The target is a GNAT-family acetyltransferase from Enterobacterales, and the binder is a nanobody.

Target sequence: MSLLTYTLLAKNHNKKDFNCGVPELNTYLQKYAGQDSRERFTKCYVAVDENNTVAGFYTLSSSAIDISGLPETMTKKLPRYPSVPAALLGRLAVDSEFAGKGIGGSLLVDAILNVSRSTTGIWALHVDAKDQAAKNFYLKYGFVAFQRKPNSLYLPITNTLLKELASFELA

Starting nanobody: QVQLQESGGGLVQPGGSLRLSCAASGSLSNLPIAGWYRQAPGKQRELVAAIYGEGKTNYADSVKGRFTISRDNAKNTVYLQMNSLKPEDTAVYYCTASDLARRLQYWGQGTQVTVSS

A model of the two together, with the target as the first chain:
Amino acid sequence: MSLLTYTLLAKNHNKKDFNCGVPELNTYLQKYAGQDSRERFTKCYVAVDENNTVAGFYTLSSSAIDISGLPETMTKKLPRYPSVPAALLGRLAVDSEFAGKGIGGSLLVDAILNVSRSTTGIWALHVDAKDQAAKNFYLKYGFVAFQRKPNSLYLPITNTLLKELASFELA
Amino acid sequence: QVQLQESGGGLVQPGGSLRLSCAASGSLSNLPIAGWYRQAPGKQRELVAAIYGEGKTNYADSVKGRFTISRDNAKNTVYLQMNSLKPEDTAVYYCTASDLARRLQYWGQGTQVTVSS
Repeated sequence: MSLLTYTLLAKNHNKKDFNCGVPELNTYLQKYAGQDSRERFTKCYVAVDENNTVAGFYTLSSSAIDISGLPETMTKKLPRYPSVPAALLGRLAVDSEFAGKGIGGSLLVDAILNVSRSTTGIWALHVDAKDQAAKNFYLKYGFVAFQRKPNSLYLPITNTLLKELASFELA
Repeated sequence: QVQLQESGGGLVQPGGSLRLSCAASGSLSNLPIAGWYRQAPGKQRELVAAIYGEGKTNYADSVKGRFTISRDNAKNTVYLQMNSLKPEDTAVYYCTASDLARRLQYWGQGTQVTVSS
């Protein structure tokens, strides 16, 4: 099993042959991810092997969640704002040559950890699932579907989640 | 709901090796974060190693380069390979894993590792 490093996309990362089977995502990593990061539209994180080959990537950007899409049991505990601050997991992809090794799960955990360490207020991480398989994947990691958009999911950054994550972090 | 059971502890000479195993009673693929803690006599329990998904790992400075955490979801097992063991590694080692969907963290009962000549 290759040892992978999880870090921000940098110029020395080899992305030219990246192929996850979705041409739009391949092109994004190869041509647009660097520019979007320089312009602060997204941050792109990669899993790289010892040769700096990109095995997978995800993107995070700032977002907001309209509280009308949340269940009443949650909204009565929230501040009196019409929306809450969030982070969007906009993209998550794994190279076909690295598929089947659980790298998608590792990328998702890395994203959750990065959001949990944000210096700004982020109430939840949210994502849009393109199909049922993606939805089931996010549900396994604690995401919850929105009431009126069942293929959109969110993960509240709660004290319980932070405590669980902290029990696996070193000072 | 999920039970974790450690095995592979024992008595070993300094410089020796042990491999700890942690068997899960349920599907380990539903426990995306796992780790090993240890507690030496008279000391606080400390994190030794963590594994996130199947690739991202984290190690205490005192064990880096000597210990390796891994997991095998097909066998529902988390491993700790311990090499170049030292007397200060003597402790009860605990396996732990988190079910993020249910916000539950599970713990094993521990296995004793003793490093002495």

Every structure and every binding effect described here was computed, not measured: plausible, but only a prediction. Residues are numbered sequentially along each chain.

The first candidate carried S98L. S98 sits in CDR3, where its small polar side chain rested against F168 of the target. As long as S98L is included, the binder is predicted to outbind the starting design, so it became the template. L98 still met F168 and now reached E164 as well, while the binder's L104 lost a backbone hydrogen bond to E164. The likely reason is size and greasiness: leucine offers the aromatic F168 far more nonpolar surface than serine does.

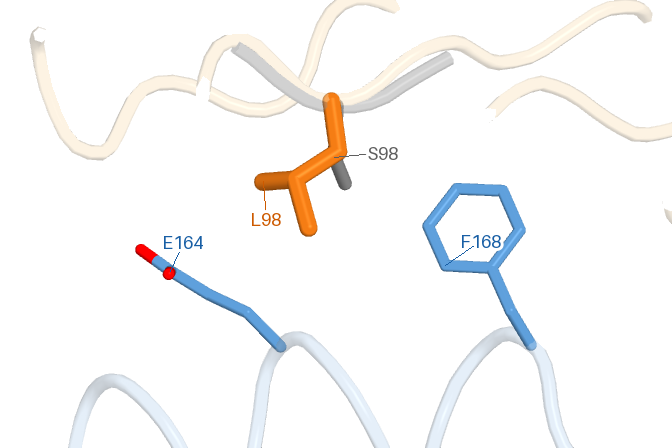
S98L in CDR3 beside target residues E164 and F168, with the old side chain in gray, the new one in orange and the target in blue. Only one of the repeated predictions is pictured each time, with dashes for its possible hydrogen bonds; the description keeps to bonds found in a majority of the models.

Two mutations came together in the next candidate, G55P in CDR2 and R103W in CDR3. In the template, the backbone of G55 hydrogen-bonded to the target's S106, and R103 lay against L161 and E164, with a salt bridge to the latter. The interface with both changes was predicted to be much less stable, and the template stayed as it was. P55 had no lasting contact with the target, W103 made only glancing ones, and neighboring Y52 lost its own backbone bond to S106. Proline's rigid backbone may have disturbed this stretch of CDR2, though the pair can't be separated here.

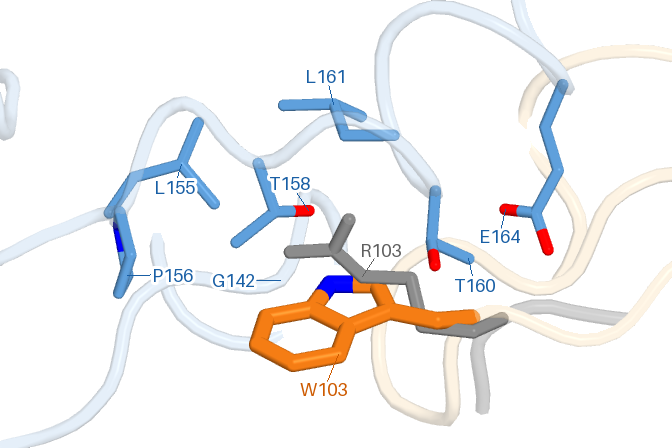
R103W in CDR3, with target residues G142, L155, P156, T158, T160, L161 and E164.

G55V and R102K made up the following candidate. G55 again started with its backbone bond to S106, while R102, in CDR3, had no steady contact with the target. The computed consequence for complex formation was a gain, and a large one, so both mutations were carried forward. V55 kept the backbone bond and added packing against M1 and I103 of the target. K102 touched nothing, just like the arginine before it. The new nonpolar contact at 55 is the likelier source of the gain, but the two mutations weren't tested apart.

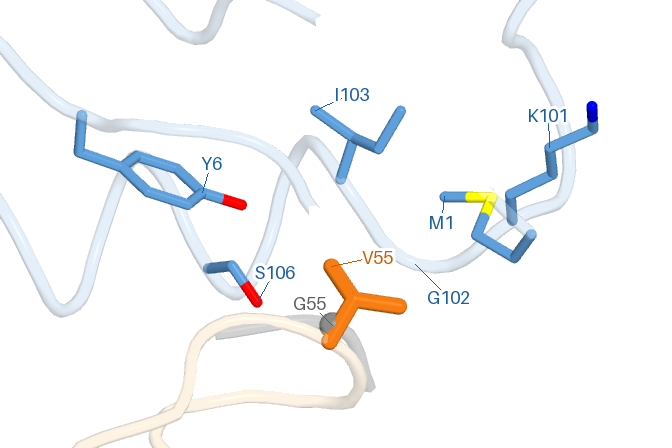
G55V in CDR2, with target residues M1, Y6, K101, G102, I103 and S106.

A34V altered a CDR1 residue that only grazed F168 of the target. Binding was predicted to hold at about the same level, and the template was kept. V34 grazed F168 much as the alanine had. Elsewhere, the binder's K56 lost its salt bridge with the target's D110, with no visible penalty. Swapping one small nonpolar residue for another at the edge of the contact probably changes little.

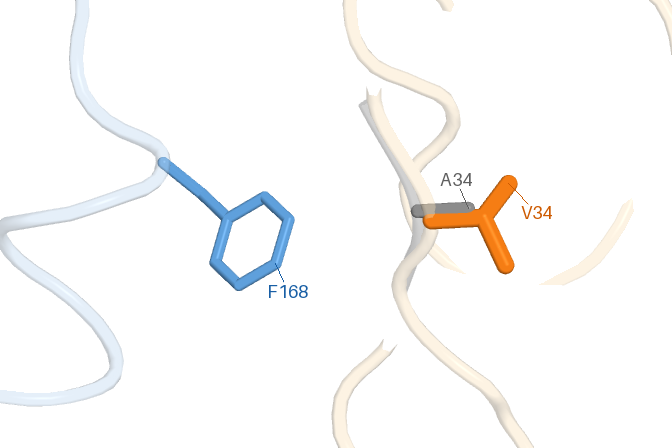
A34V in CDR1, with target residue F168.

Another candidate combined P32N in CDR1, Y59R in CDR2 and L98I in CDR3. P32 packed on the target's Y141, Y59 brushed L170, and L98 lay against E164 and F168. With all three, the modelled association of binder and target seemed to improve, and the trio joined the template. N32 stayed on Y141 and gained a side-chain hydrogen bond to the backbone of K140. R59 and I98 touched the same residues as their predecessors. The polar asparagine's new bond may explain the gain, but the trio was tested as a unit.

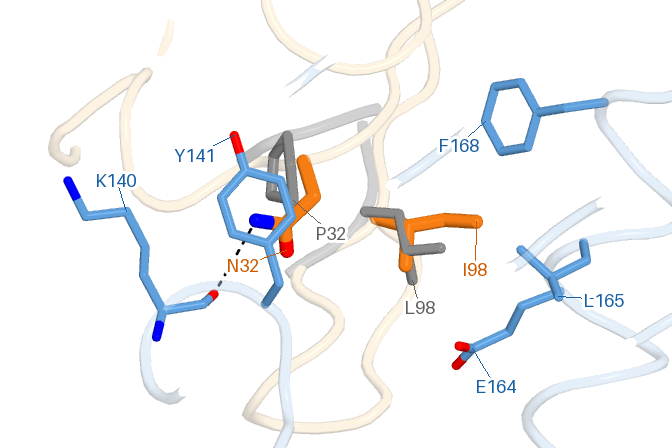
P32N and L98I, with target residues K140, Y141, E164, L165 and F168.

N58L and I98M were paired next. N58, in CDR2, packed on the target's L170, and I98 on E164 and F168. As long as both mutations are included, the binder is expected to underperform the template, which therefore stood. The contacts don't explain this: L58 and M98 met the same target residues as before, and A50, R103 and Q105 of the binder even picked up some packing. The loss can't be assigned to either mutation from this result alone.

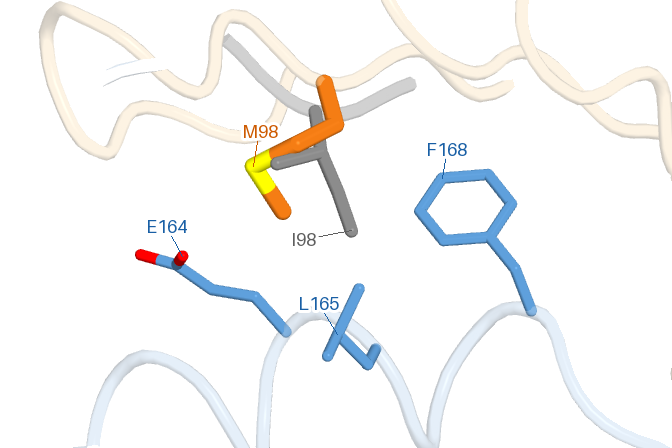
I98M in CDR3, with target residues E164, L165 and F168.

R103G stripped the side chain from a CDR3 position that, in the current template, made only light contacts, spread from G142 to E164 on the target. The interface after R103G was modelled as plausibly as stable as before, and the template was unchanged. G103 merely brushed T160 and E164, while the binder's I98 gained contact with L165. The arginine's scattered touches were probably worth little.

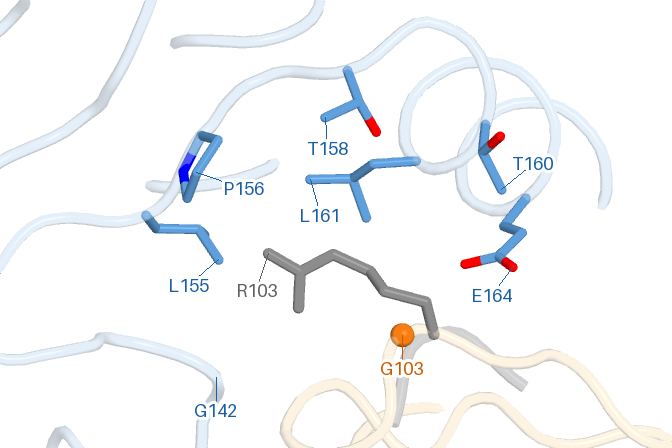
R103G in CDR3, with target residues G142, L155, P156, T158, T160, L161 and E164.

R59Y restored the starting residue at a CDR2 position that only brushed the target's L170. Its predicted consequence for complex formation was no real difference, so R59 stayed. Y59 brushed L170 in the same way. A charged and an aromatic side chain scoring alike suggests that 59 lies too far out to matter much, and that Y59R wasn't what lifted the earlier trio.

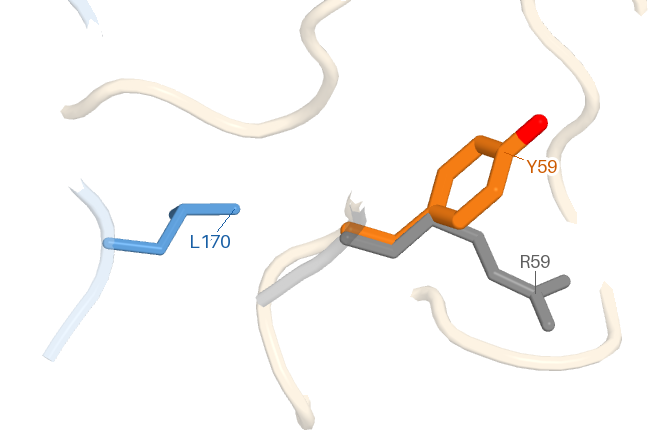
R59Y in CDR2, with target residue L170.

I98M was then tried alone, replacing the isoleucine that packed on E164 and F168. Binding was predicted to hold, and the template was kept. M98 covered the same two residues, as might be expected of one nonpolar side chain of similar bulk replacing another. This also sheds light on the earlier pair: its loss more likely came from N58L, or from the combination.

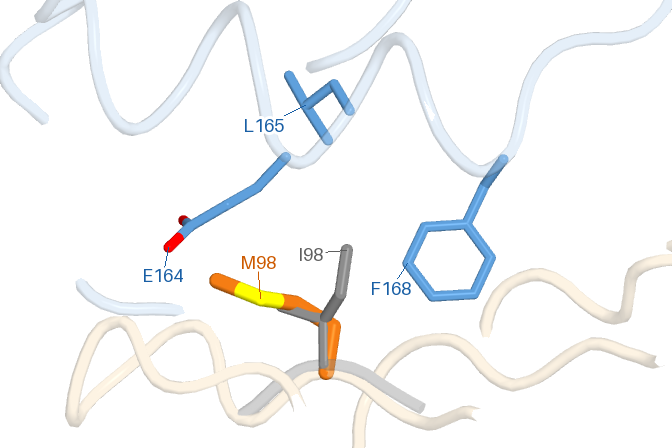
I98M as a single mutation, with target residues E164, L165 and F168.

A97P changed a CDR3 residue that barely met the target's F168. With it, the predicted association seemed to hold, and the template remained. P97 had no steady contact. T96 beside it let go of F168, while Y52 and Q105 of the binder moved onto that same residue, an exchange that may have evened things out.

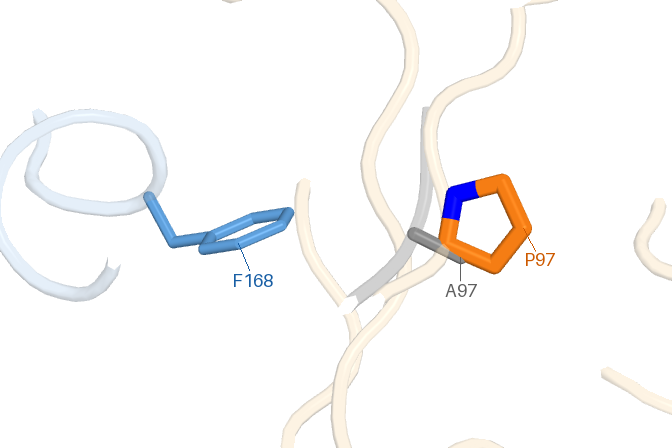
A97P in CDR3, with target residue F168.

L100I concerned a CDR3 leucine packed on the target's Y141. With L100I in place, the binder is expected to track the template closely, so nothing was carried forward. I100 kept Y141 and added L161, and R103 gained hydrogen bonds to T158 and the backbone of P156, with no visible benefit. Leucine and isoleucine are isomers, equally greasy, which fits a tie.

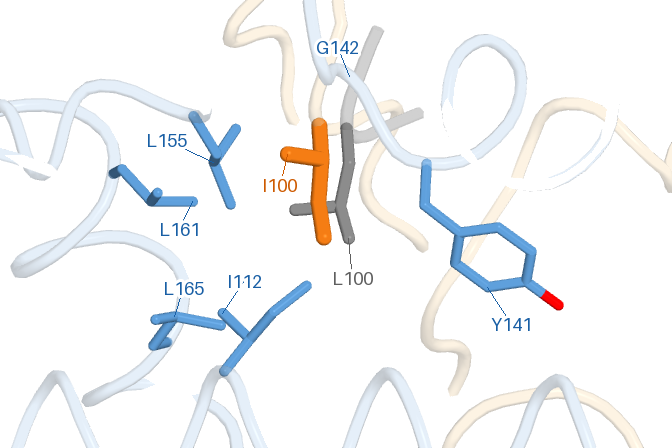
L100I in CDR3, with target residues I112, Y141, G142, L155, L161 and L165.

Y52M and Q105N were combined in one candidate. Y52, in CDR2, bonded to S106 through its backbone and to the backbone of F168 through its side chain, and packed on V109 and L113; Q105, in CDR3, hydrogen-bonded to S167. The interface was predicted to be much less stable, and the template stayed. M52 kept the S106 bond but lost the one to F168, and N105 only grazed S167. Methionine's side chain can't replace tyrosine's hydroxyl, a probable part of the cost, though the shorter N105 may share the blame.

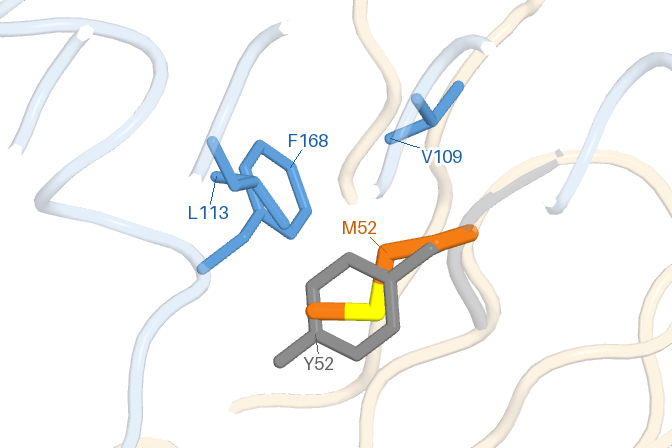
Y52M in CDR2, with target residues V109, L113 and F168.

S29N, I33N and G35N placed three asparagines in CDR1. I33 packed on V109 and F168 of the target, while S29 only grazed K140 and G35 only grazed F168. The computed consequence for complex formation was a large loss, and the template was kept. The model no longer placed the binder with any confidence, so the new contacts can't be read. Putting a polar side chain where I33 had met nonpolar surface is a plausible cause, but the three weren't separated.

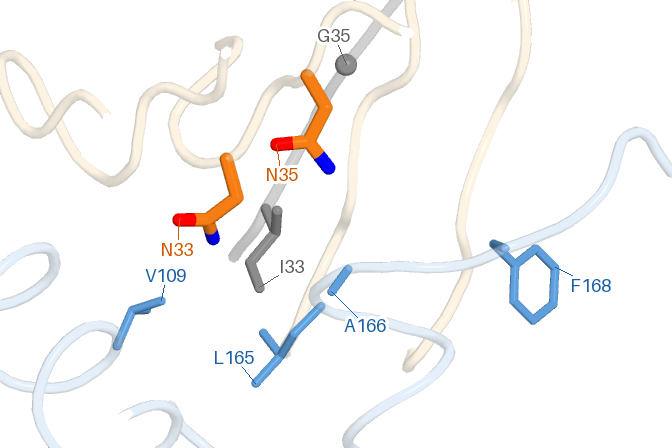
I33N and G35N in CDR1, with target residues V109, L165, A166 and F168.

R103K kept the positive charge at 103, where the arginine made its light, scattered contacts. Binding was again predicted to hold, and the template stood. K103 grazed only E164. With glycine, lysine and arginine all scoring alike, neither charge nor length seems to count for much here.

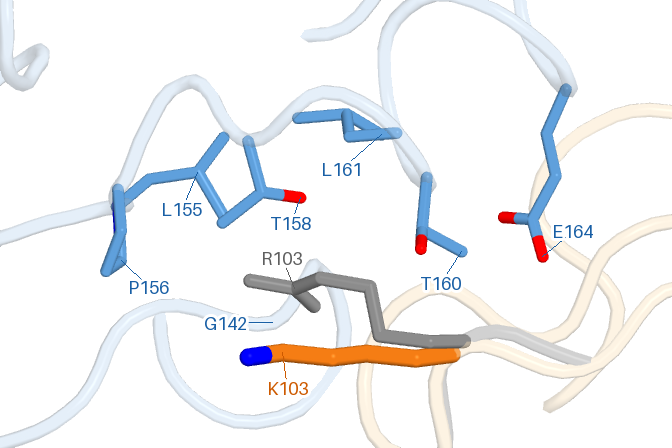
R103K in CDR3, with target residues G142, L155, P156, T158, T160, L161 and E164.

Y52H tested position 52 by itself, removing the tyrosine with its bonds to S106 and F168 and its packing on V109 and L113. With Y52H, the predicted association seemed to deteriorate badly, and the template was retained. H52 turned to G105, V109 and Y141, and bonded to Y141. The backbone bonds from 52, 54 and 55 to S106 all vanished. Histidine, smaller and more polar, probably can't fill tyrosine's place.

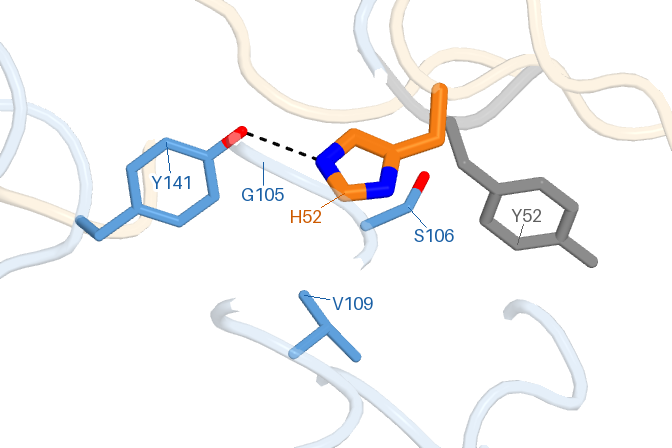
Y52H in CDR2, with the old binder laid onto the new pose and target residues G105, S106, V109 and Y141.

The best design overall was the candidate that introduced P32N, Y59R and L98I on top of S98L, G55V and R102K. It is predicted to bind far better than the starting nanobody.

Best design: QVQLQESGGGLVQPGGSLRLSCAASGSLSNLNIAGWYRQAPGKQRELVAAIYGEVKTNRADSVKGRFTISRDNAKNTVYLQMNSLKPEDTAVYYCTAIDLAKRLQYWGQGTQVTVSS

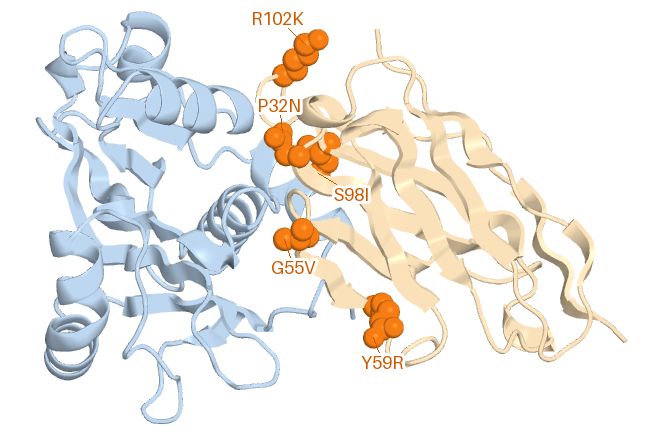
The whole complex, with the target in pale blue, the binder in pale orange and the side chains that differ from the start as orange spheres.

What the predictions favor is a binder that matches this target's mostly nonpolar surface and keeps a few well-placed hydrogen bonds. Position 52 wants tyrosine: histidine alone cost a great deal, and methionine did too, alongside Q105N. Position 55 appears to suit valine, which reaches M1 and I103 while its backbone holds S106; proline is best avoided, though it was only tried with R103W. Position 98 wants a nonpolar side chain: leucine beat serine, and isoleucine and methionine scored alike. Position 100 accepts leucine or isoleucine against Y141. At 33, a nonpolar residue facing V109 and F168 looks safer than asparagine, and at 32 asparagine may help by bonding to the backbone of K140, though both were only tested in groups. N58 is probably worth keeping. Positions 34, 59, 97 and 103 tolerated the single changes tried, so they offer room for other needs, but tryptophan at 103 remains under suspicion.